Scientist: This site poses a mixed chemical problem. Basic lysine and arginine side chains call for acids, small alanines call for apolar packing, and an exposed strand offers backbone that calls for hydrogen bonds. How does one small binder serve all three? The target is a RelE/ParE family toxin from Streptomycetaceae, the toxin half of a type II toxin-antitoxin system, and the binder is a nanobody. Numbering is sequential along each chain.
Target sequence: MTAEWYILLEEDTRETRRAEGVELRLHRWTLVATQHIDGDEAQAAAAAEKLALRHAPAVLARHARPGDTPARHAFLTQDGGWVVLVKQRHRECHIRVTTARLIHTQEEKEAPPKSFKEKLRSALEDPQPPEPASRPWKPGGET
Starting nanobody: EVQLVESGGGLVQAGGSLRLSCVASGIGAGFLTAAWYRQPPGNERDWVATIGYRKTEYADSVKGRFTVSRDNAKNTLYLQMNSLEPEDTATYYCWDGSDNIWGQGTLVTVSS

The two are predicted to dock like this:
């Protein structure tokens, strides 16, 4: 494969949690999409610009109507990335758009199933550690 | 320029099901954020469902009955509509948030 240019789209993913009757609004930058660009760095930059100028985040999409124009400030940073502020109908989302080259890919592989003896040994040595409270990085690759 | 074409609408009896499709074509076609809307006769266009990065949301009136999905290899957005009610009668529109482009709509009529 030749060198692969991508656009990385990150959004400020807001979470609402309740703790002791109080609503907490949390902010987390999430890599929401990667988009392959069939082309060189200049073509990737042009596609990133298009996305920064046009992308409508899902959190704002609910109220989109023909003729609506959301408020948008799209900033090109000195290192070539985009920071975008989008506001529509009193909702706000922050977006980051960058270009990148895909350097390495590794697919998940599950270890082979343990034999009966190995399952028994594992049960005695590590009888089921608690599952971590949070998952490691998760790719956006369903659908 | 991206173009969206909806299909799958028609006449269906209450309690029935339909699956709508929206195909995106053109340079840069694809769905990053997409949605379905509907416009009942004589009314404003209403939001139905949004599909974005790993998060899908539905209007309260369709939750549990409608499912949005997409197939990025085919540049196609789907809306599976089950347990249809006469109040679901509308022209259904596909929306692509990346280019802020709307399809022309497909009519769904639910008879009692």
């Amino acid at each position: 494969m030749t060198a692969e240019w991508y656009i990385l789209l990150e959004e400020d993913t807001r979470e609402t949690r309740r703790a002791e009757g109080v609503e907490l609004r949390l902010h987390r930058w999430t890599l929401v999409a990667t988009q392959h660009i069939d082309g060189d760095e200049a073509q990737a930059a042009a596609a990133a610009e298009k996305l920064a100028l046009r992308h409508a985040p899902a959190v704002l999409a609910r109220h989109a109507r023909p003729g609506d124009t959301p408020a948008r400030h799209a900033f090109l940073t000195q290192d070539g990335g985009w920071v975008v502020l989008v506001k529509q109908r009193h909702r706000e989302c922050h977006i980051r758009v960058t270009t990148a080259r895909l350097i390495h890919t590794q697919e998940e592989k599950e270890a082979p199933p343990k034999s009966f003896k190995e399952k028994l040994r594992s049960a005695l040595e590590d009888p089921q550690p608690p599952e971590p409270a949070s998952r490691p990085w998760k790719p956006g690759g369903e659908t | 320029e991206v173009q969206l074409v909806e299909s799958g609408g028609g006449l269906v009896q209450a309690g029935g099901s339909l699956r709508l499709s929206c195909v995106a074509s053109g340079i840069g076609a694809g769905f990053l954020t997409a949605a379905w809307y509907r416009q009942p006769p004589g009314n404003e266009r209403d939001w139905v469902a949004t599909i974005g990065y790993r998060k899908t949301e539905y209007a309260d009136s369709v939750k549990g009955r409608f499912t949005v999905s997409r197939d990025n290899a085919k540049n196609t957005l789907y809306l599976q509509m089950n347990s249809l009610e006469p109040e679901d009668t509308a022209t259904y529109y596909c929306w692509d948030g990346s280019d802020n482009i709307w399809g022309q709509g497909t009519l769904v009529t639910v008879s009692s």

Colleague: Every structure and ranking we discuss is computed; none is a laboratory measurement. In the starting model, the binder's CDR3 carries much of the load. D99 forms salt bridges with target K50 and R54, W95 packs against target A56, A61 and A64, and the backbone of G97 hydrogen-bonds with that of target A56. From CDR1, L32 lies on target L51 and T33 on target A58. From CDR2, T50 also meets target A58, while Y53 covers target V32. Framework residues Y37, R45, W47 and W102 line the edge around target R62 to P66.

Scientist: Take the mutant with R to G at position 54 in CDR2 and G to N at position 97 in CDR3. How does it fare?

Colleague: It ranks worse than the starting design, which stays the working design. Binder R54 only grazes target K138, G141 and E142, whereas G97 makes the backbone hydrogen bond with target A56. The mutant's pose is too uncertain to read new contacts. My inference is that a side chain at 97 crowds a spot where glycine fits closely.

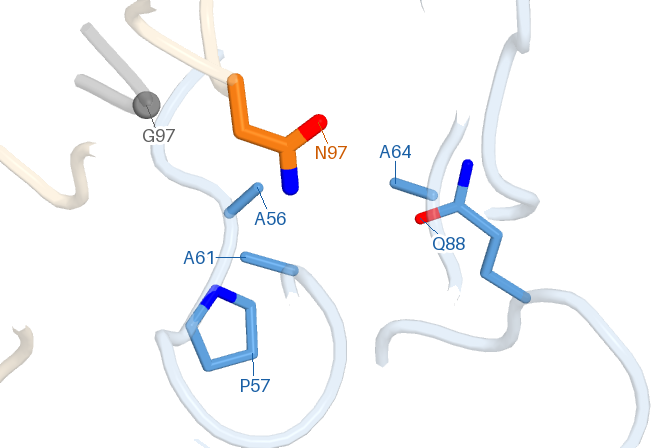
Close-up of G to N at position 97, with the old side chain in gray, the new one in orange and target residues A56, P57, A61, A64 and Q88 in blue. The close-ups each come from a single predicted structure, whose polar contacts are dashed; some don't hold up in repeat predictions, and the text doesn't count them.

Scientist: Next, Y to Q at position 53 in CDR2, with D to E at position 99 in CDR3?

Colleague: This mutant is superior by the score and becomes the working design. Y53 packs on target V32; Q53 instead packs on target A33 and T34, and its side chain hydrogen-bonds to the backbone of T34. E99 keeps both salt bridges, to target K50 and R54. A polar amide plausibly suits exposed strand backbone, but the whole pose shifts too. L32 gains target A33 and Q35, while W95 loses A64, so neither mutation can claim the gain alone.

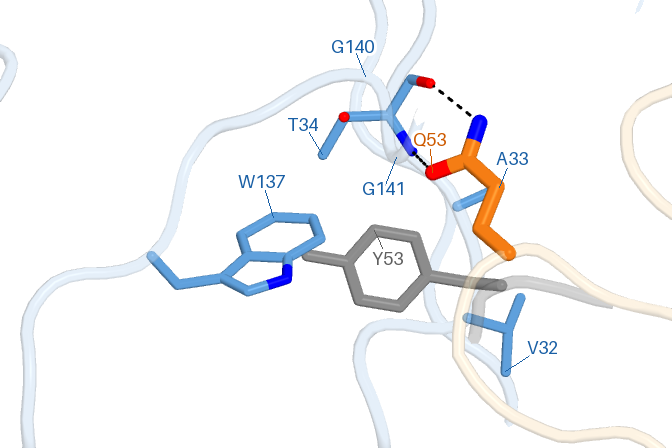
Close-up of Y to Q at position 53, the old binder laid onto the new pose, with target residues V32, A33, T34, W137, G140 and G141.

Scientist: And T to G at 33 in CDR1, together with G to K at 97 and S to G at 98 in CDR3?

Colleague: A large predicted loss, so none of the three is kept. In the working design T33 merely brushes target H55 and A58, but the backbones of G97 and S98 hydrogen-bond with target A56 and H55. No reliable pose emerges for the mutant. One likely factor is K97, which brings bulk and positive charge to a surface already rich in basic residues.

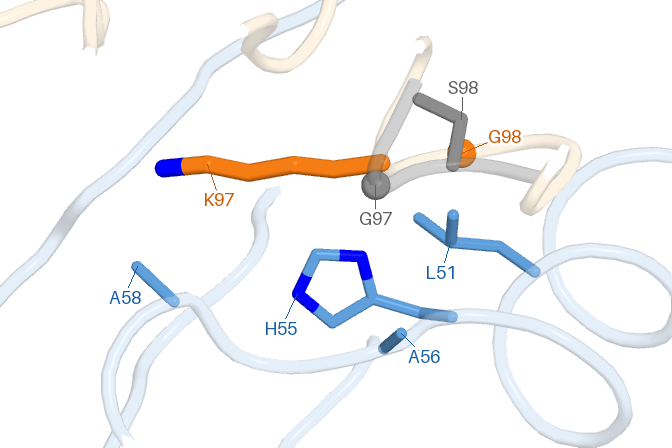
Close-up of G to K at position 97 and S to G at position 98, with target residues L51, H55, A56 and A58.

Scientist: What about I to L at 27 and T to N at 33, both in CDR1, plus E to G at 57 in CDR2?

Colleague: It ranks far worse, and the working design stands. I27 and T33 have only light contact, with target K50 and with H55 and A58 respectively. E57 holds a salt bridge with target R62. The new contacts can't be read with confidence, but glycine has no charge to offer R62, which probably contributes. The mutant doesn't separate the three effects.

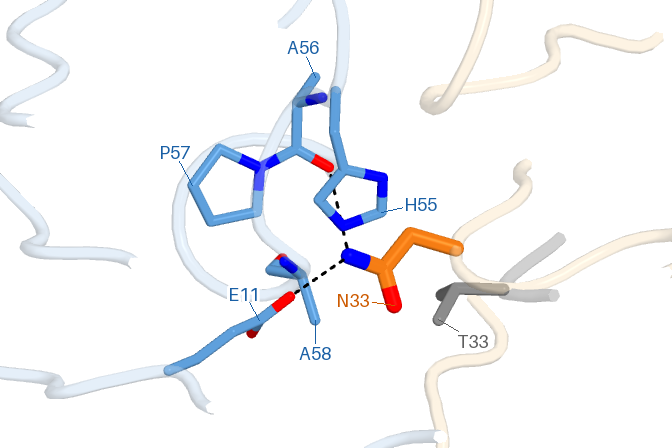
Close-up of T to N at position 33, with target residues E11, H55, A56, P57 and A58.

Scientist: Now three in CDR3: W to I at 95, S to M at 98 and E to D at 99?

Colleague: Affinity is expected to fall sharply, and the mutations are dropped. W95 packs on target A56, A58 and A61, S98 pairs backbone to backbone with target H55, and E99 bridges target K50 and R54. The model gives no trustworthy replacement contacts. Isoleucine is smaller than tryptophan and probably covers less of the alanine patch. Aspartate at 99 is harder to blame, since the starting design has it there with the same salt bridges.

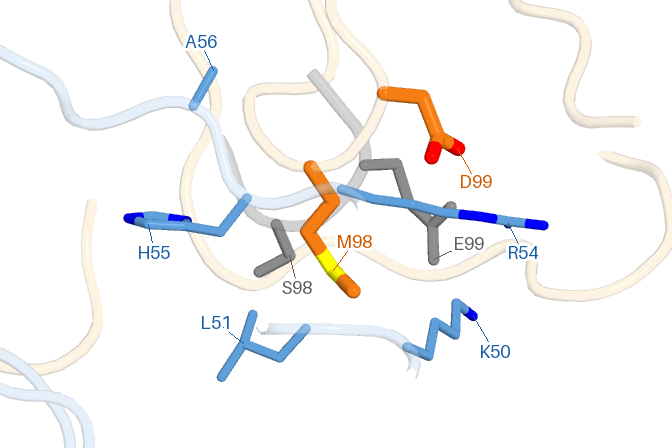
Close-up of S to M at position 98 and E to D at position 99, with target residues K50, L51, R54, H55 and A56.

Scientist: Consider L to I at position 32 in CDR1 with R to W at position 54 in CDR2.

Colleague: It ranks level with the working design, so nothing changes hands. I32 keeps target Q35 and L51 but gives up A33. W54 packs on target L31, V32 and A33, where R54 only skims T30 and L31, and Q53 adds a hydrogen bond to T34. The extra aromatic packing may simply offset what the arginine and leucine provide.

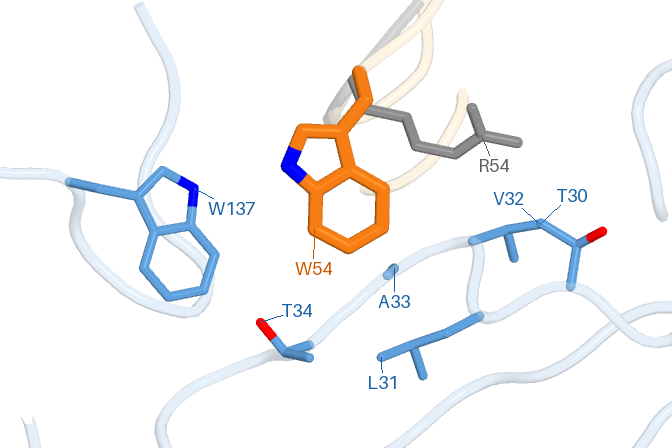
Close-up of R to W at position 54, with target residues T30, L31, V32, A33, T34 and W137.

Scientist: Then L to F at 32, G to D at 97 and S to T at 98?

Colleague: Inferior by a wide margin; the working design remains. L32 packs on target A33, Q35 and L51, while the backbones of G97 and S98 hydrogen-bond with target H55 and A56. The mutant pose is unreliable. D97 is an acid near basic residues, yet it doesn't rescue the ranking, which fits the idea that any side chain there is a burden.

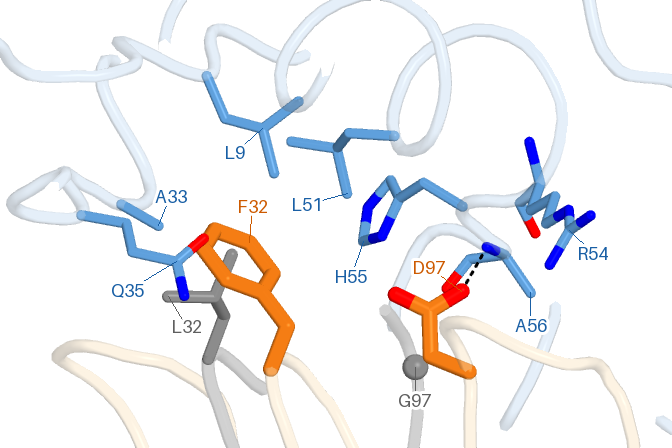
Close-up of L to F at position 32 and G to D at position 97, with target residues L9, A33, Q35, L51, R54, H55 and A56.

Scientist: How about L to I at 32 again, now with T to D at position 50 in CDR2?

Colleague: A predicted gain, and both mutations are carried forward. I32 again keeps target Q35 and L51 without A33. T50 barely reaches target A58, whereas D50 packs on it and forms a salt bridge with target R62. That new charge pair is the likelier source of the gain, though D50 isn't tested alone.

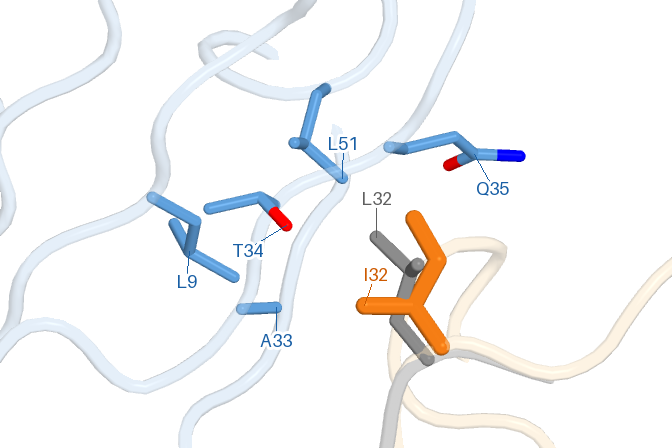
Close-up of L to I at position 32, with target residues L9, A33, T34, Q35 and L51.

Scientist: What if D goes back to T at 50, alongside N to Q at position 100 in CDR3?

Colleague: No real change in rank, so the working design keeps D50 and N100. T50 loses the salt bridge and only touches target A61 and R62. Q100 still packs on target A56, adds P70, and its side chain hydrogen-bonds to the backbone of target R54. The pose shifts as well: Y37 gains hydrogen bonds to the backbone of target H63 and A64, while W95 loses A58. The lost charge pair and the new polar contacts plausibly balance.

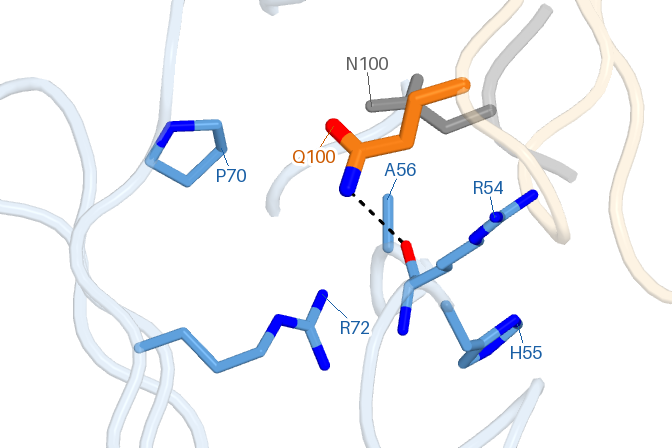
Close-up of N to Q at position 100, with target residues R54, H55, A56, P70 and R72.

Scientist: And N to Q at 100 with D50 left in place, plus R to W at 54?

Colleague: This one ranks worse and is set aside. Q100 again reaches the backbone of target R54. W54 trades the arginine's hydrogen bond to the backbone of target L31 for packing on L31, V32 and A33. Elsewhere, E57 loses its salt bridge with target R62 and W95 loses A58. The missing charge pair probably costs more than the tryptophan's packing returns.

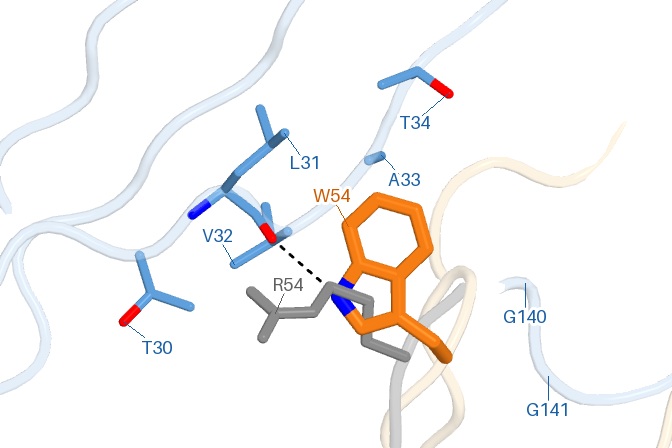
Close-up of R to W at position 54, with target residues T30, L31, V32, A33, T34, G140 and G141.

Scientist: T to L at position 33 in CDR1, with R to W at 54?

Colleague: Expected to reduce affinity, so the working design holds. L33 touches only target H55, just as T33 does, and W54 makes the same exchange as before on the strand. Here the larger apolar leucine finds no new apolar neighbor, which may be why it brings no benefit.

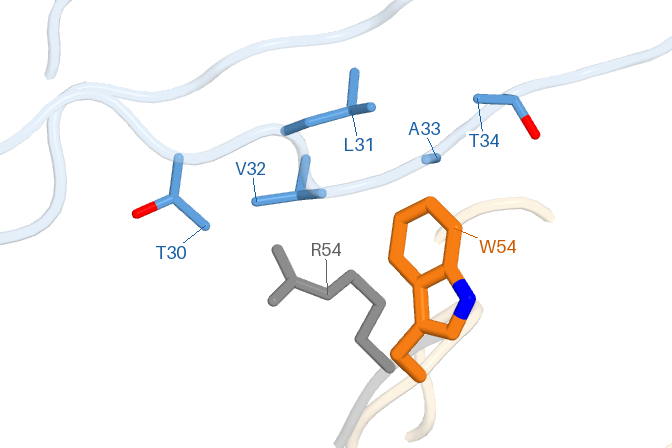
Close-up of R to W at position 54, with target residues T30, L31, V32, A33 and T34.

Scientist: Suppose Q returns to Y at 53 and E becomes D at 57, both in CDR2.

Colleague: It falls far below the working design. D57 keeps the salt bridge with target R62. Y53 packs on target V32 and A33 and pairs backbone to backbone with V32, but the glutamine's hydrogen bond to the backbone of target T34 is gone. Losing that polar contact may matter, yet the contacts don't account for so large a drop.

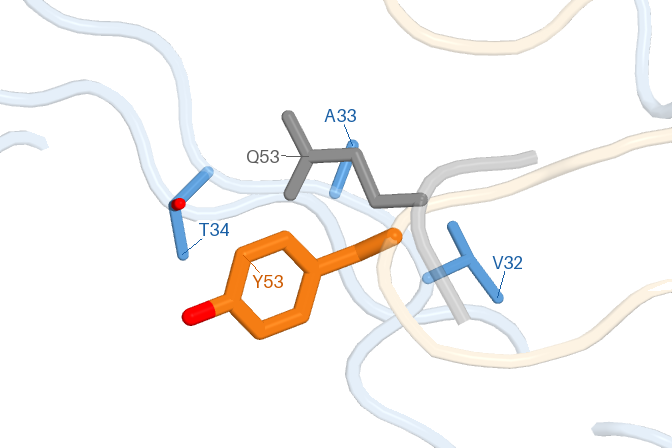
Close-up of Q to Y at position 53, with target residues V32, A33 and T34.

Scientist: R to N at 54 and G to F at 97?

Colleague: Far worse by the score; neither is kept. F97 packs on target A56, A58 and A61 and retains the backbone pairing with A56, but the backbone hydrogen bond to H55 disappears. E57 loses its salt bridge with target R62, and N100 lets go of A56. N54 just grazes target L31 and V32. The bulky ring seems to buy its packing by disturbing its neighbors.

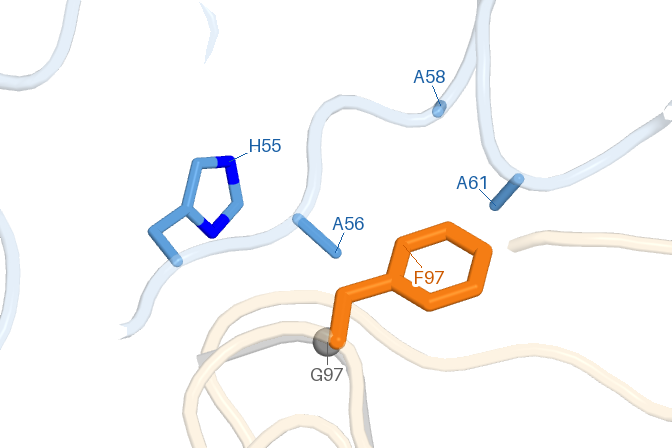
Close-up of G to F at position 97, with target residues H55, A56, A58 and A61.

Scientist: Now D to T at 50, R to W at 54 and N to Q at 100, all together?

Colleague: It comes out even with the working design, which stays put. As in the mutant that pairs T50 with Q100, the pose shifts, Q100 binds the backbone of target R54, and the D50 salt bridge is lost. W54 packs on target L31, V32, A33 and P139, but adds no rank over that pair. Its packing probably just replaces the arginine's hydrogen bond.

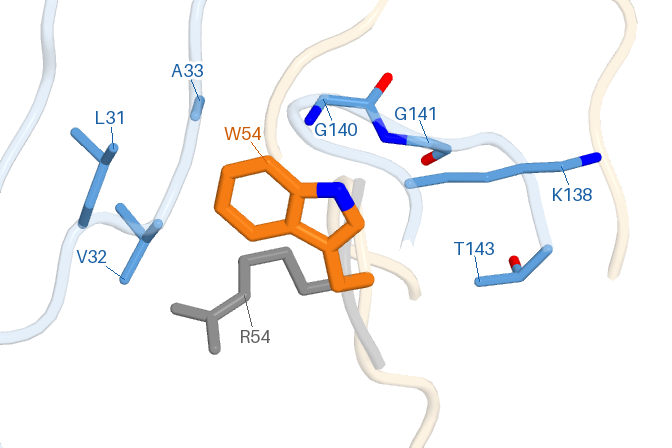
Close-up of R to W at position 54, with target residues L31, V32, A33, K138, G140, G141 and T143.

Scientist: Same T50 and Q100, but with R54 kept and T to L at 33?

Colleague: This mutant ranks better, and all three mutations enter the working design. L33 now packs on target A58 and A61 as well as H55. Q100 keeps its hydrogen bond to the backbone of target R54 and its packing on A56 and P70, while T50 gives up the salt bridge with R62. Since T50 and Q100 without L33 only break even, the leucine appears to tip the balance, probably through apolar contact with the alanines.

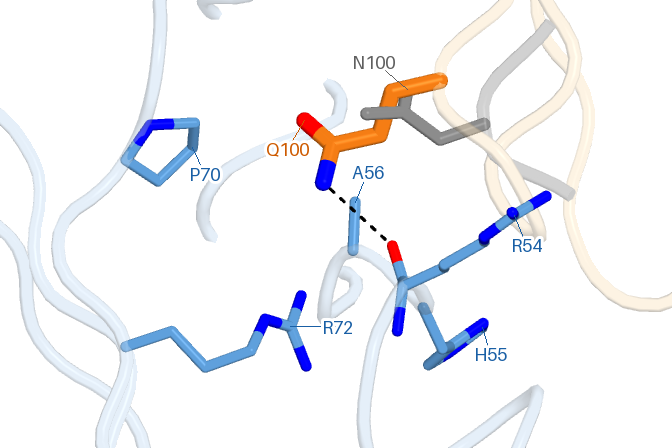
Close-up of N to Q at position 100, with target residues R54, H55, A56, P70 and R72.

Scientist: Against that design, R to S at 54 and G to R at 97?

Colleague: A large predicted loss, and the working design is unchanged. R97 looks busy: it forms a salt bridge with target E11, packs on H55, A58 and A61, and hydrogen-bonds to A56. Yet I32 loses target L51, L33 loses A61, Q100 loses P70, and S54 drops the hydrogen bond to L31. The long side chain probably displaces contacts worth more than its own.

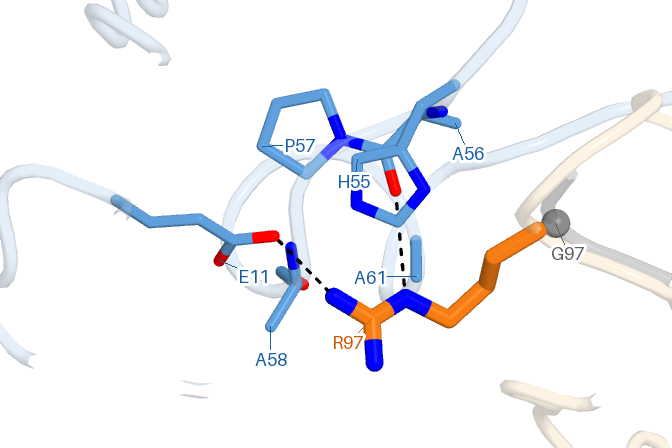
Close-up of G to R at position 97, with target residues E11, H55, A56, P57, A58 and A61.

Scientist: So where does the working design end up?

Colleague: The best is the mutant that brings in L33, T50 and Q100, on top of I32, Q53 and E99. It ranks far better than the starting design, with a modelled interface of moderate confidence.
Final nanobody: EVQLVESGGGLVQAGGSLRLSCVASGIGAGFILAAWYRQPPGNERDWVATIGQRKTEYADSVKGRFTVSRDNAKNTLYLQMNSLEPEDTATYYCWDGSEQIWGQGTLVTVSS

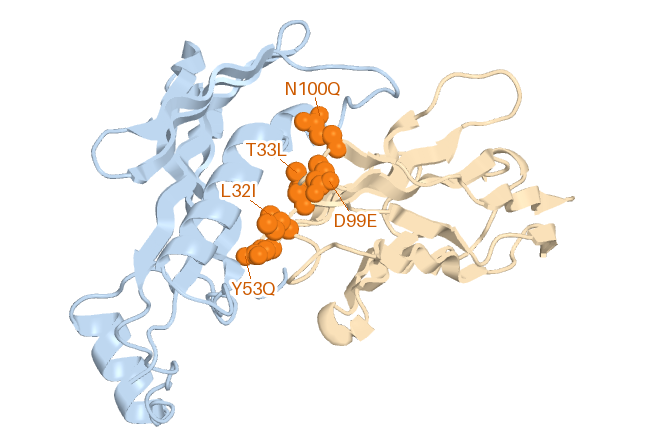
The whole final complex, target pale blue and binder pale orange, with the side chains that differ from the start as orange spheres.

Scientist: What, then, does this target want from a binder?

Colleague: The predictions favor an acid at 99 for target K50 and R54; both D and E make those salt bridges. They favor glycine at 97, where N, K, D, F and R all sit in losing mutants, though never alone. S98 and W95 look worth keeping, with the same caveat.

At 33, leucine pays off when it reaches target A58 and A61, not when it touches H55 alone. At 32, a mid-sized aliphatic, L or I, covers target Q35 and L51. Glutamine at 53 and 100 suits exposed backbone, at target T34 and R54 respectively, but Q100 depends on its partners.

Position 50 accepts T or D according to context: D50 can pair with target R62, yet the best design does without it. R54 is the safer choice in CDR2, since tryptophan there never improves the rank. Above all, avoid bulk at 97, and don't take a longer list of contacts as proof of a better binder.